A tyrosine on one of the target's helices lies at the heart of this site, where the starting binder meets it with both an aromatic ring and hydrogen bonds. The target is an ArnR1-like winged helix-turn-helix domain-containing protein from Cytophagales, possibly just one domain of it, and the binder is a 94-residue minibinder.

Target: MVLTFGQYSTLAAMRRCVTREQLAAQTSFDQLMVKYYIMVLLSNGLVAASYDEEDNDLCYKLTDAGVDCIQDYERSNPELTIRRMVY

Starting binder: DVSSFSKDSVPVFRLVLKDGNLTIEPVEVPGEGASPSQAFDLLSMIPFAKKLAKQGIVPEENFRNFVKKVEEIFKSRGGDVEFFKELSERILNQ

Co-folded model of the target and the binder:
């Protein structure tokens, strides 16, 4: 699957299991945008939802397909790699 | 310039960074045109551009021109300018 930058940015923030609120904080996306991107990534099998008992909330984590998509995007667009820009 | 497309393909906007310049390239892909998805894809570029400007990778003037360009592309596609401005302001104020 070919990612848009918005899809890539959202995936890059999910290297660990994260909630919707944590995604908004990490991406600086509006809540409407975060909700939209989660829906797209779930429906394409790039992320999976699980229940975090400690936070009593859903969190979202990469699937193997999601990891592959991130690697492909960063290979094609090394100057846009977020993890190096965020840290 | 950016509005020439058919119902059987829609432009996807590709972000490009070169020598402190941010540009947006339309790429035609098979699929359905979705107005909210195009808005969100364009808006998603603003937080990243802001971080690059804070880091000195993108000059402040280039960042401001980039934000104007994103707005111009959104307007040229018949987008809801009020919706775009509201979301972009929330993003920029984070």
């Amino acid at each position: 699957m070919v990612l848009t930058f918005g899809q890539y940015s959202t995936l890059a923030a999910m290297r660990r299991c994260v909630t919707r609120e944590q995604l908004a904080a990490q991406t600086s996306f509006d809540q409407l945008m975060v909700k939209y991107y989660i829906m797209v990534l779930l429906s394409n099998g790039l992320v999976a939802a699980s229940y975090d008992e400690e936070d009593n909330d859903l969190c979202y984590k990469l699937t193997d397909a999601g990891v592959d998509c991130i690697q492909d995007y960063e290979r094609s667009n090394p100057e846009l790699t977020i993890r190096r820009m965020v840290y | 310039d950016v509005s020439s497309f058919s119902k059987d393909s829609v432009p996807v906007f590709r972000l490009v960074l070169k020598d402190g310049n941010l540009t947006i390239e339309p790429v035609e892909v098979p699929g359905e045109g979705a107005s909210p998805s195009q808005a969100f894809d364009l808006l998603s570029m603003i937080p990243f551009a802001k971080k690059l400007a804070k880091q000195g990778i993108v000059p402040e003037e280039n960042f401001r021109n980039f934000v104007k360009k994103v707005e111009e592309i959104f307007k040229s596609r018949g987008g809801d300018v009020e919706f775009f401005k509201e979301l972009s302001e929330r993003i920029l104020n984070q």

That tyrosine is target Tyr37. The binder's second helix lies across it and the nearby target Phe29, Met33 and Tyr36. From here on, residues belong to the binder unless labelled as the target's.

Nothing was measured in a lab: every structure and outcome is a computer prediction. Each design is built on the current lead, initially the starting binder, and compared with it.

## Design 1: positions 40, 43 and 91

Problem: Should a binder with Phe40Tyr, Leu43Phe and Ile91Phe bind worse than the current lead?

Solution: Yes, it is predicted to bind far worse. All three original side chains rest against target Met33, and Phe40 also touches target Leu32, Tyr36 and Tyr37. Enlarging them together may overcrowd this greasy patch, but the modelled complex is too uncertain to show new contacts.

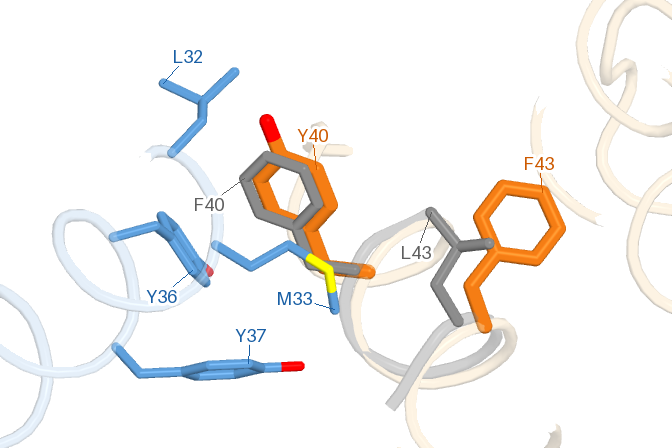
Phe40Tyr and Leu43Phe beside target Leu32, Met33, Tyr36 and Tyr37, with old side chains gray, new ones orange and target residues blue. The close-ups each come from a single predicted structure, whose polar contacts are dashed; some don't hold up in repeat predictions, and the text doesn't count them.

## Design 2: positions 5 and 47

Problem: Could Phe5Leu and Pro47Ala boost affinity?

Solution: Yes, predicted affinity rises, and this becomes the current lead. Position 5 makes no steady contact either way, and Ala47 sits against target Ser28 and Phe29 as the proline did. Nearby, Asp41 gains hydrogen bonds to the backbone of target Phe5 and Gly6, and Met45 meets target Phe5. Removing a proline may let the second helix settle better, though either substitution could be responsible.

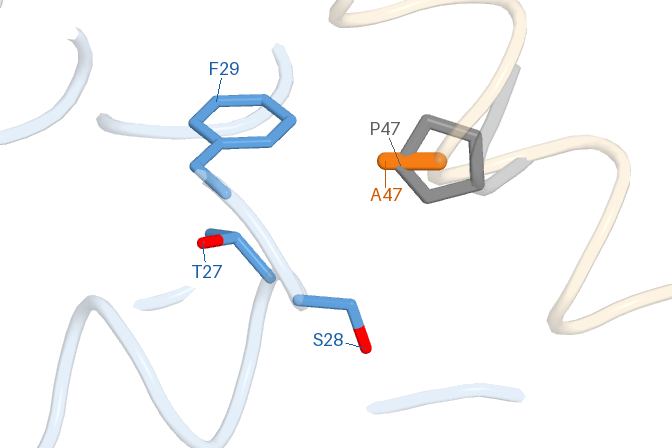
Pro47Ala beside target Thr27, Ser28 and Phe29.

## Design 3: positions 2, 6 and 36

Problem: Do Val2Phe, Ser6Ala and Pro36Ile strengthen binding?

Solution: Yes, modelled binding strengthens, and all three carry forward into the current lead. None of the old residues touched the target steadily. Now Phe2 meets target Met39 and Ala6 meets target Val40, extending the nonpolar interface to the first helix. Ile36 makes no steady contact, while Ser9 and Ser37 gain hydrogen bonds to target Tyr36. The credit cannot be divided among the three.

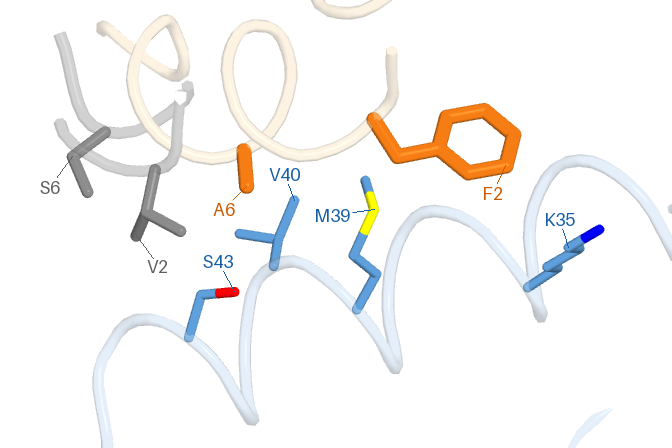
Ser6Ala and Val2Phe near target Met39 and Val40, with the old binder overlaid on the new pose.

## Design 4: positions 16 and 94

Problem: Should Val16Lys with Gln94Asn weaken binding?

Solution: No, predicted binding is about the same, so the current lead stays. Position 16 only grazes target Glu79 in either form. The shorter Asn94 loses glutamine's hydrogen bond to the backbone of target Ser28, and Ser9 loses its bond to target Tyr36. Neither bond appears essential.

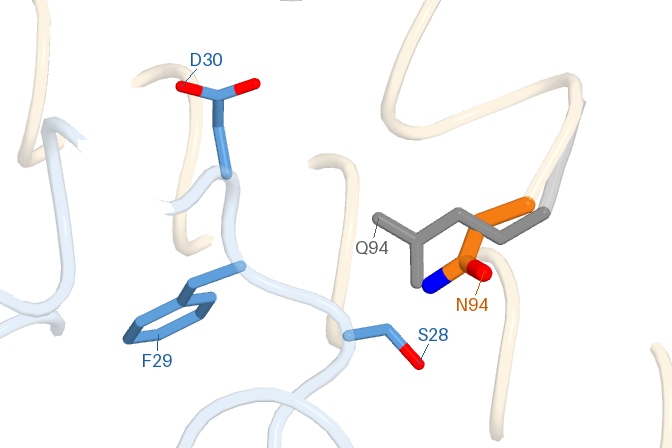
Gln94Asn beside target Ser28, Phe29 and Asp30.

## Design 5: positions 2 and 91

Problem: Could Phe2Asn and Ile91Leu raise affinity?

Solution: No, they are expected to reduce it. Polar Asn2 gives up the contact with target Met39, and neighbouring Ala6 leaves target Val40. In the fourth helix, Leu91 rests on target Phe29 instead of target Met33. Either disturbance to nonpolar packing could explain the drop.

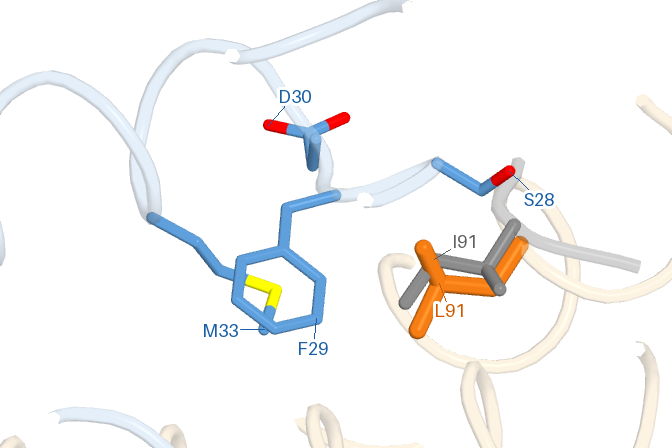
Ile91Leu among target Ser28, Phe29, Asp30 and Met33.

## Design 6: positions 40, 87 and 91

Problem: Do Phe40Trp, Leu87Ile and Ile91Thr tighten binding?

Solution: No, computed binding gets weaker. Trp40 keeps most of phenylalanine's partners but stops packing against target Tyr37. Ile87 still touches target Asp30, while the smaller, more polar Thr91 abandons target Met33. The central patch seems to need a close fit that a bigger ring does not guarantee.

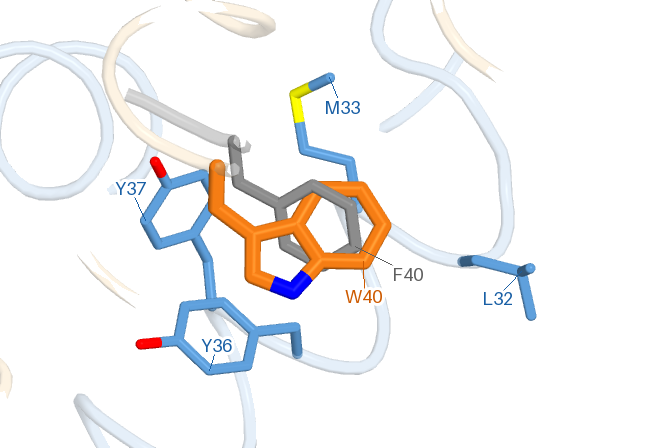
Phe40Trp beside target Leu32, Met33, Tyr36 and Tyr37.

## Design 7: positions 6 and 11

Problem: Should Ala6Arg with Pro11Gln bind worse than the current lead?

Solution: Yes, the prediction is weaker binding. Ala6 touched target Val40, and the loop residue Pro11 lay against target Val2 and Thr4. Their long, polar replacements find no steady partners, and Phe2 leaves target Met39. Compact nonpolar residues may suit this edge better.

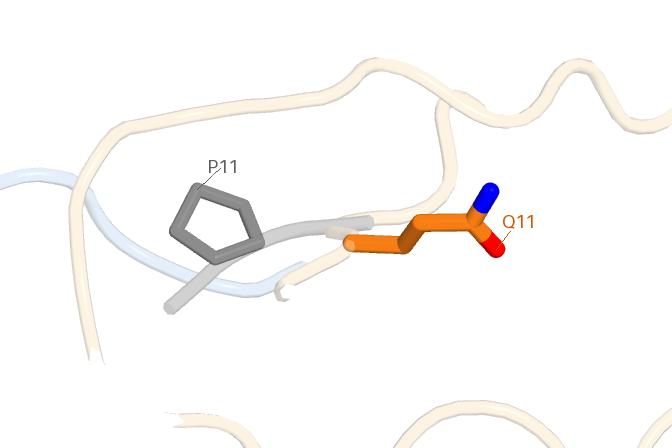
Pro11Gln, with the old binder overlaid on the new pose and no target residue close enough to draw.

## Design 8: positions 17, 40 and 48

Problem: Could Leu17Arg, Phe40Leu and Phe48Met boost affinity?

Solution: No, predicted affinity falls sharply. Leu40 packs only against target Tyr36, giving up target Leu32, Met33 and Tyr37. Met48 keeps target Phe5 and Ile82 but loses target Met85. Arg17 only brushes target Glu79, with no salt bridge. Losing two broad aromatic surfaces from the second helix is the likeliest cost.

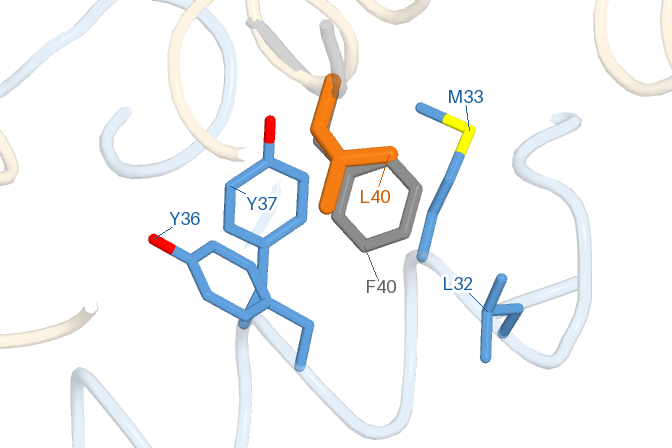
Phe40Leu beside target Leu32, Met33, Tyr36 and Tyr37.

## Design 9: positions 6, 55 and 91

Problem: Do Ala6Leu, Gln55Val and Ile91Pro strengthen binding?

Solution: No, modelled binding is much weaker, and the binder shifts on the target. Leu6 loses target Val40, Val55 loses a faint contact with target Met85, and Pro91 loses target Met33. Proline lacks the backbone NH that helices use, so it may distort the fourth helix, while leucine may be too large at position 6.

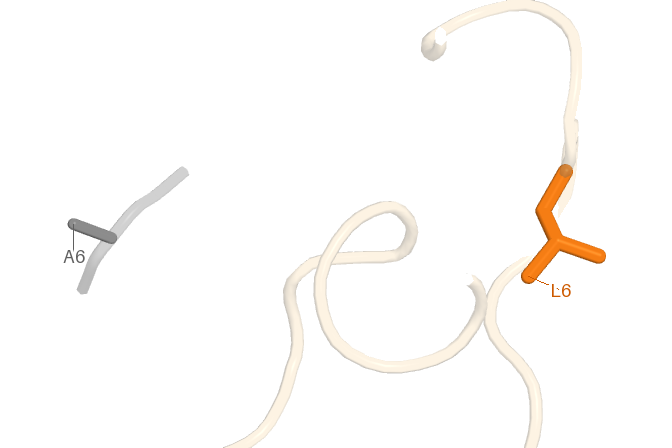
Ala6Leu, with the old binder overlaid on the new pose and no target residue near enough to show.

## Design 10: positions 37 and 90

Problem: Should Ser37Asn with Arg90Glu weaken binding?

Solution: Yes, binding is predicted to weaken. Asn37 preserves serine's hydrogen bond to target Tyr36. Arg90, however, formed a salt bridge with target Asp30, and Glu90 puts a negative charge beside that acid. Repulsion is the most plausible explanation.

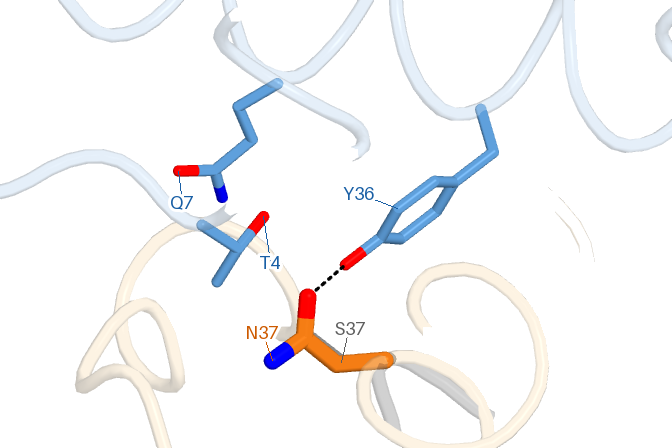
Ser37Asn near target Thr4, Gln7 and Tyr36.

## Design 11: positions 2, 5 and 51

Problem: Could Phe2Leu, Leu5Ala and Lys51Gln improve affinity?

Solution: No, expected affinity stays level, and the current lead is kept. Leu2 loses target Met39, suggesting that this contact is dispensable, and position 5 still only skims target Tyr36. Gln51 gives up lysine's packing against target Thr27 and Tyr87. It keeps the hydrogen bonds to target Gln26 and Ser28 and adds one to the backbone of target Thr27, so a neutral donor seems adequate.

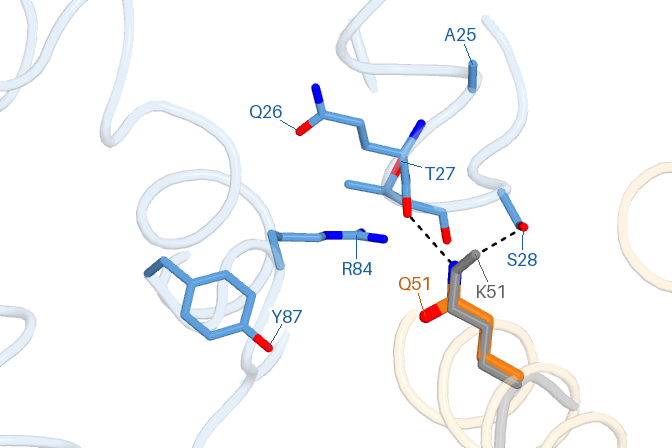
Lys51Gln beside target Gln26, Thr27, Ser28 and Tyr87.

## Design 12: positions 6, 44 and 48

Problem: Do Ala6Val, Ser44Asp and Phe48Met tighten binding?

Solution: No, predicted binding is far weaker, with no reliable placement of the binder. In the current lead, Ala6 touches target Val40, Phe48 covers a nonpolar patch, and Ser44 hydrogen-bonds to the backbone of target Gly6 beside target Phe29. Burying a charge at position 44 could be costly, though the new contacts are unknown.

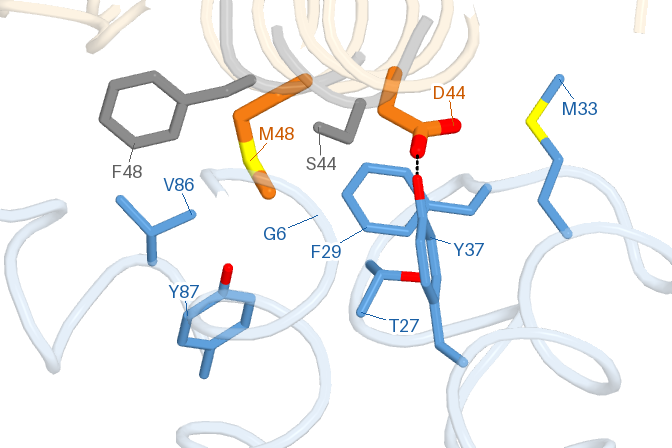
Ser44Asp and Phe48Met with target Gly6, Thr27, Phe29, Met33 and Tyr37.

## Design 13: positions 2, 44 and 91

Problem: Should Phe2Tyr, Ser44Val and Ile91Tyr bind worse than the current lead?

Solution: Yes, far worse in the prediction. Tyr2 keeps target Met39, and Tyr91 adds target Phe29 to its contact with target Met33. Val44 touches more of the target than serine did but cannot make its hydrogen bond to target Gly6, and Asp41 loses its bond to the backbone of target Phe5. The extra bulk may displace these polar contacts.

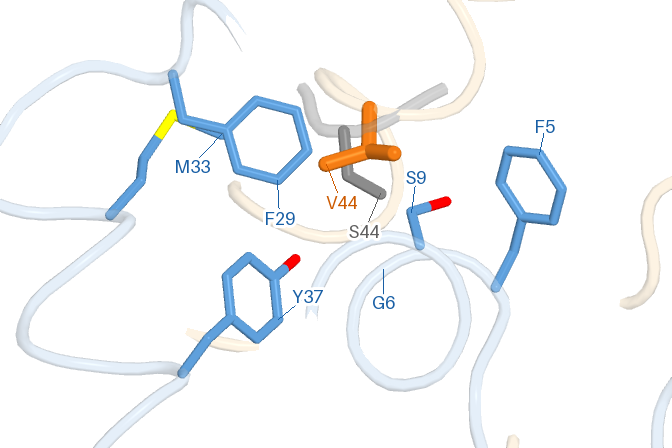
Ser44Val among target Phe5, Gly6, Phe29 and Tyr37.

## Design 14: positions 11, 43 and 94

Problem: Could Pro11Trp, Leu43Val and Gln94Val boost affinity?

Solution: No, computed affinity drops steeply. Val43 still reaches target Met33, but Val94 loses target Ser28 and Trp11 loses target Val2 and Thr4. Phe2 and Ala6 also lose their partners. Since position 94 gave up its hydrogen bond harmlessly in design 4, suspicion falls more on the loop or the smaller side chain at 43.

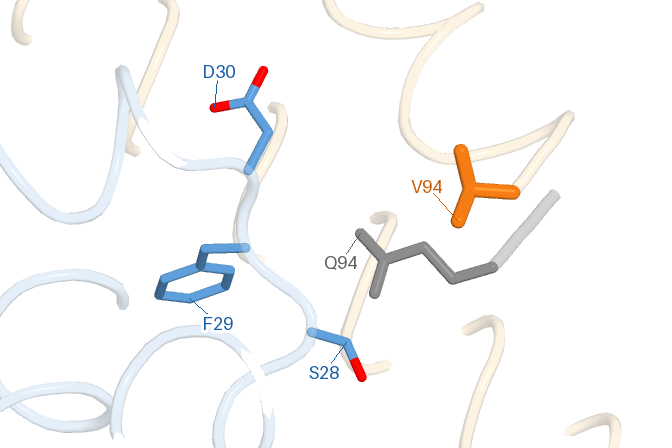
Gln94Val near target Ser28, Phe29 and Asp30.

## Design 15: positions 9 and 45

Problem: Do Ser9Thr and Met45Asp strengthen binding?

Solution: No, binding is predicted to be much weaker. Thr9 loses the hydrogen bond to target Tyr36, but designs 4 and 11 tolerated that loss. Met45 lay against target Phe5, which charged Asp45 hardly reaches, and Phe40 stops packing against target Tyr37. An acid facing a nonpolar ring is the stronger suspect.

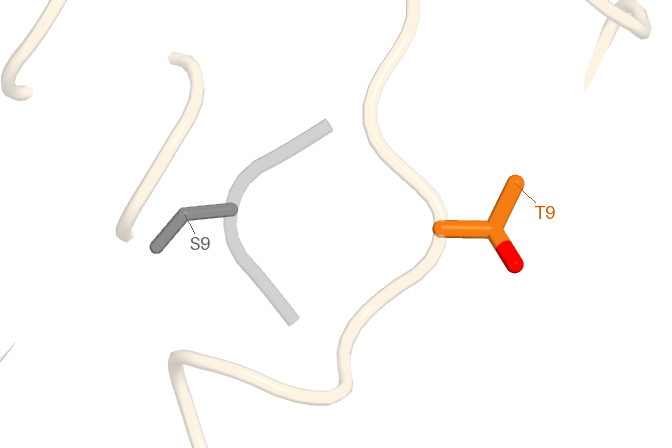
Ser9Thr, with the old binder overlaid on the new pose and no target residue within drawing range.

## Design 16: positions 11 and 17

Problem: Should Pro11Asp with Leu17Val weaken binding?

Solution: Yes, modelled binding weakens. Val17, like leucine, only grazes target Glu79 and Leu80. Asp11 loses target Val2 and Thr4, and Phe2 and Ala6 again lose contact, despite a new salt bridge between Arg14 and target Glu79. Proline's rigid ring may shape the loop that positions the first helix.

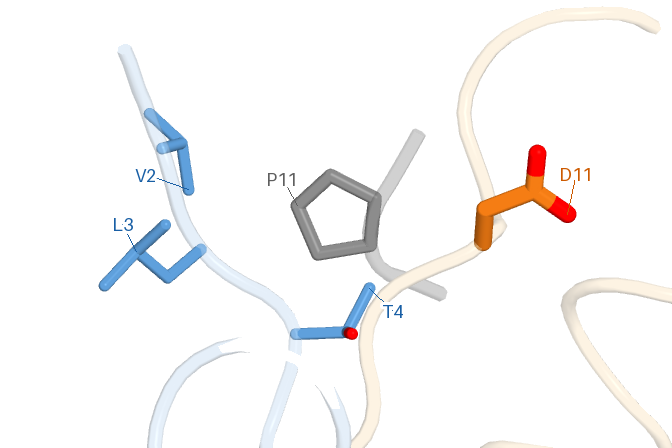
Pro11Asp near target Val2, Leu3 and Thr4.

## Design 17: positions 55 and 87

Problem: Could Gln55His and Leu87Met raise affinity?

Solution: No, predicted affinity holds level, and neither is carried forward. His55 trades a faint touch on target Met85 for packing against target Val86. Flexible Met87 keeps target Asp30 and also reaches target Leu32 and Met33. The added contacts do not explain the unchanged outcome.

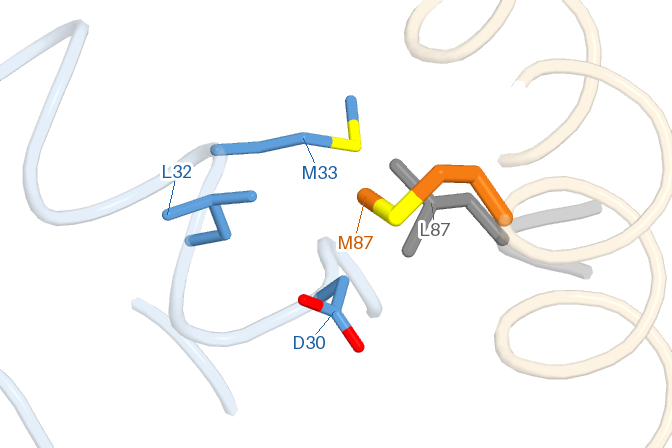
Leu87Met beside target Asp30, Leu32 and Met33.

## Design 18: positions 41 and 90

Problem: Do Asp41Asn and Arg90Lys tighten binding?

Solution: No, binding is expected to weaken. Asn41 keeps the hydrogen bonds to the backbone of target Phe5 and Gly6 but loses contact with target Thr4. Lys90 remains positive yet loses the salt bridge to target Asp30. Arginine's reach may matter, as may aspartate's charge, since an acid suits the exposed backbone NH groups at the start of a target helix.

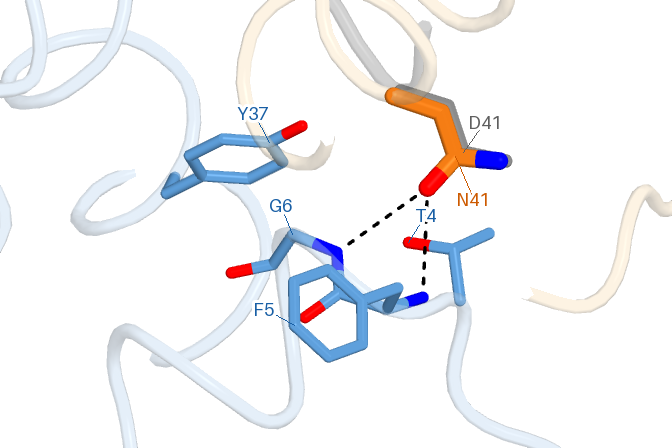
Asp41Asn beside target Thr4, Phe5, Gly6 and Tyr37.

## What this target wants

The best design overall is design 3, which carries Val2Phe, Phe5Leu, Ser6Ala, Pro36Ile and Pro47Ala. It has a confidently modelled interface and is predicted to bind better than the starting binder.

Final binder: DFSSLAKDSVPVFRLVLKDGNLTIEPVEVPGEGASISQAFDLLSMIAFAKKLAKQGIVPEENFRNFVKKVEEIFKSRGGDVEFFKELSERILNQ

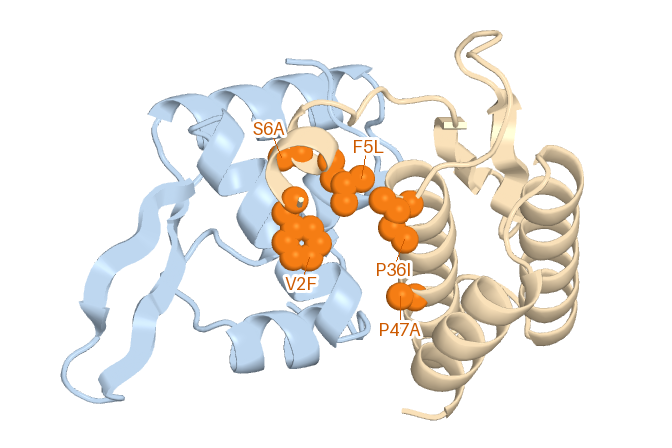
The final complex, with the target pale blue, the binder pale orange and side chains that differ from the start as orange spheres.

Because substitutions always came in groups, preferences at single positions are inferences. The predictions favor a second helix that carries the interface with closely fitted nonpolar side chains: Phe40 and Leu43 over target Met33, and Met45 and Phe48 against target Phe5. Between them, they favor Asp41 and a small Ser44 hydrogen-bonding to the target backbone around Gly6, with alanine at 47.

Around that core, the predictions favor Ile91 on target Met33, Arg90 paired with target Asp30, a small Ala6 by target Val40 and Pro11 in the loop. Positions 16, 51, 55 and 87 look more forgiving.

They disfavor resizing Phe40, enlarging positions 6 or 44, replacing Pro11 or Ile91, and placing acids at 44, 45 or 90.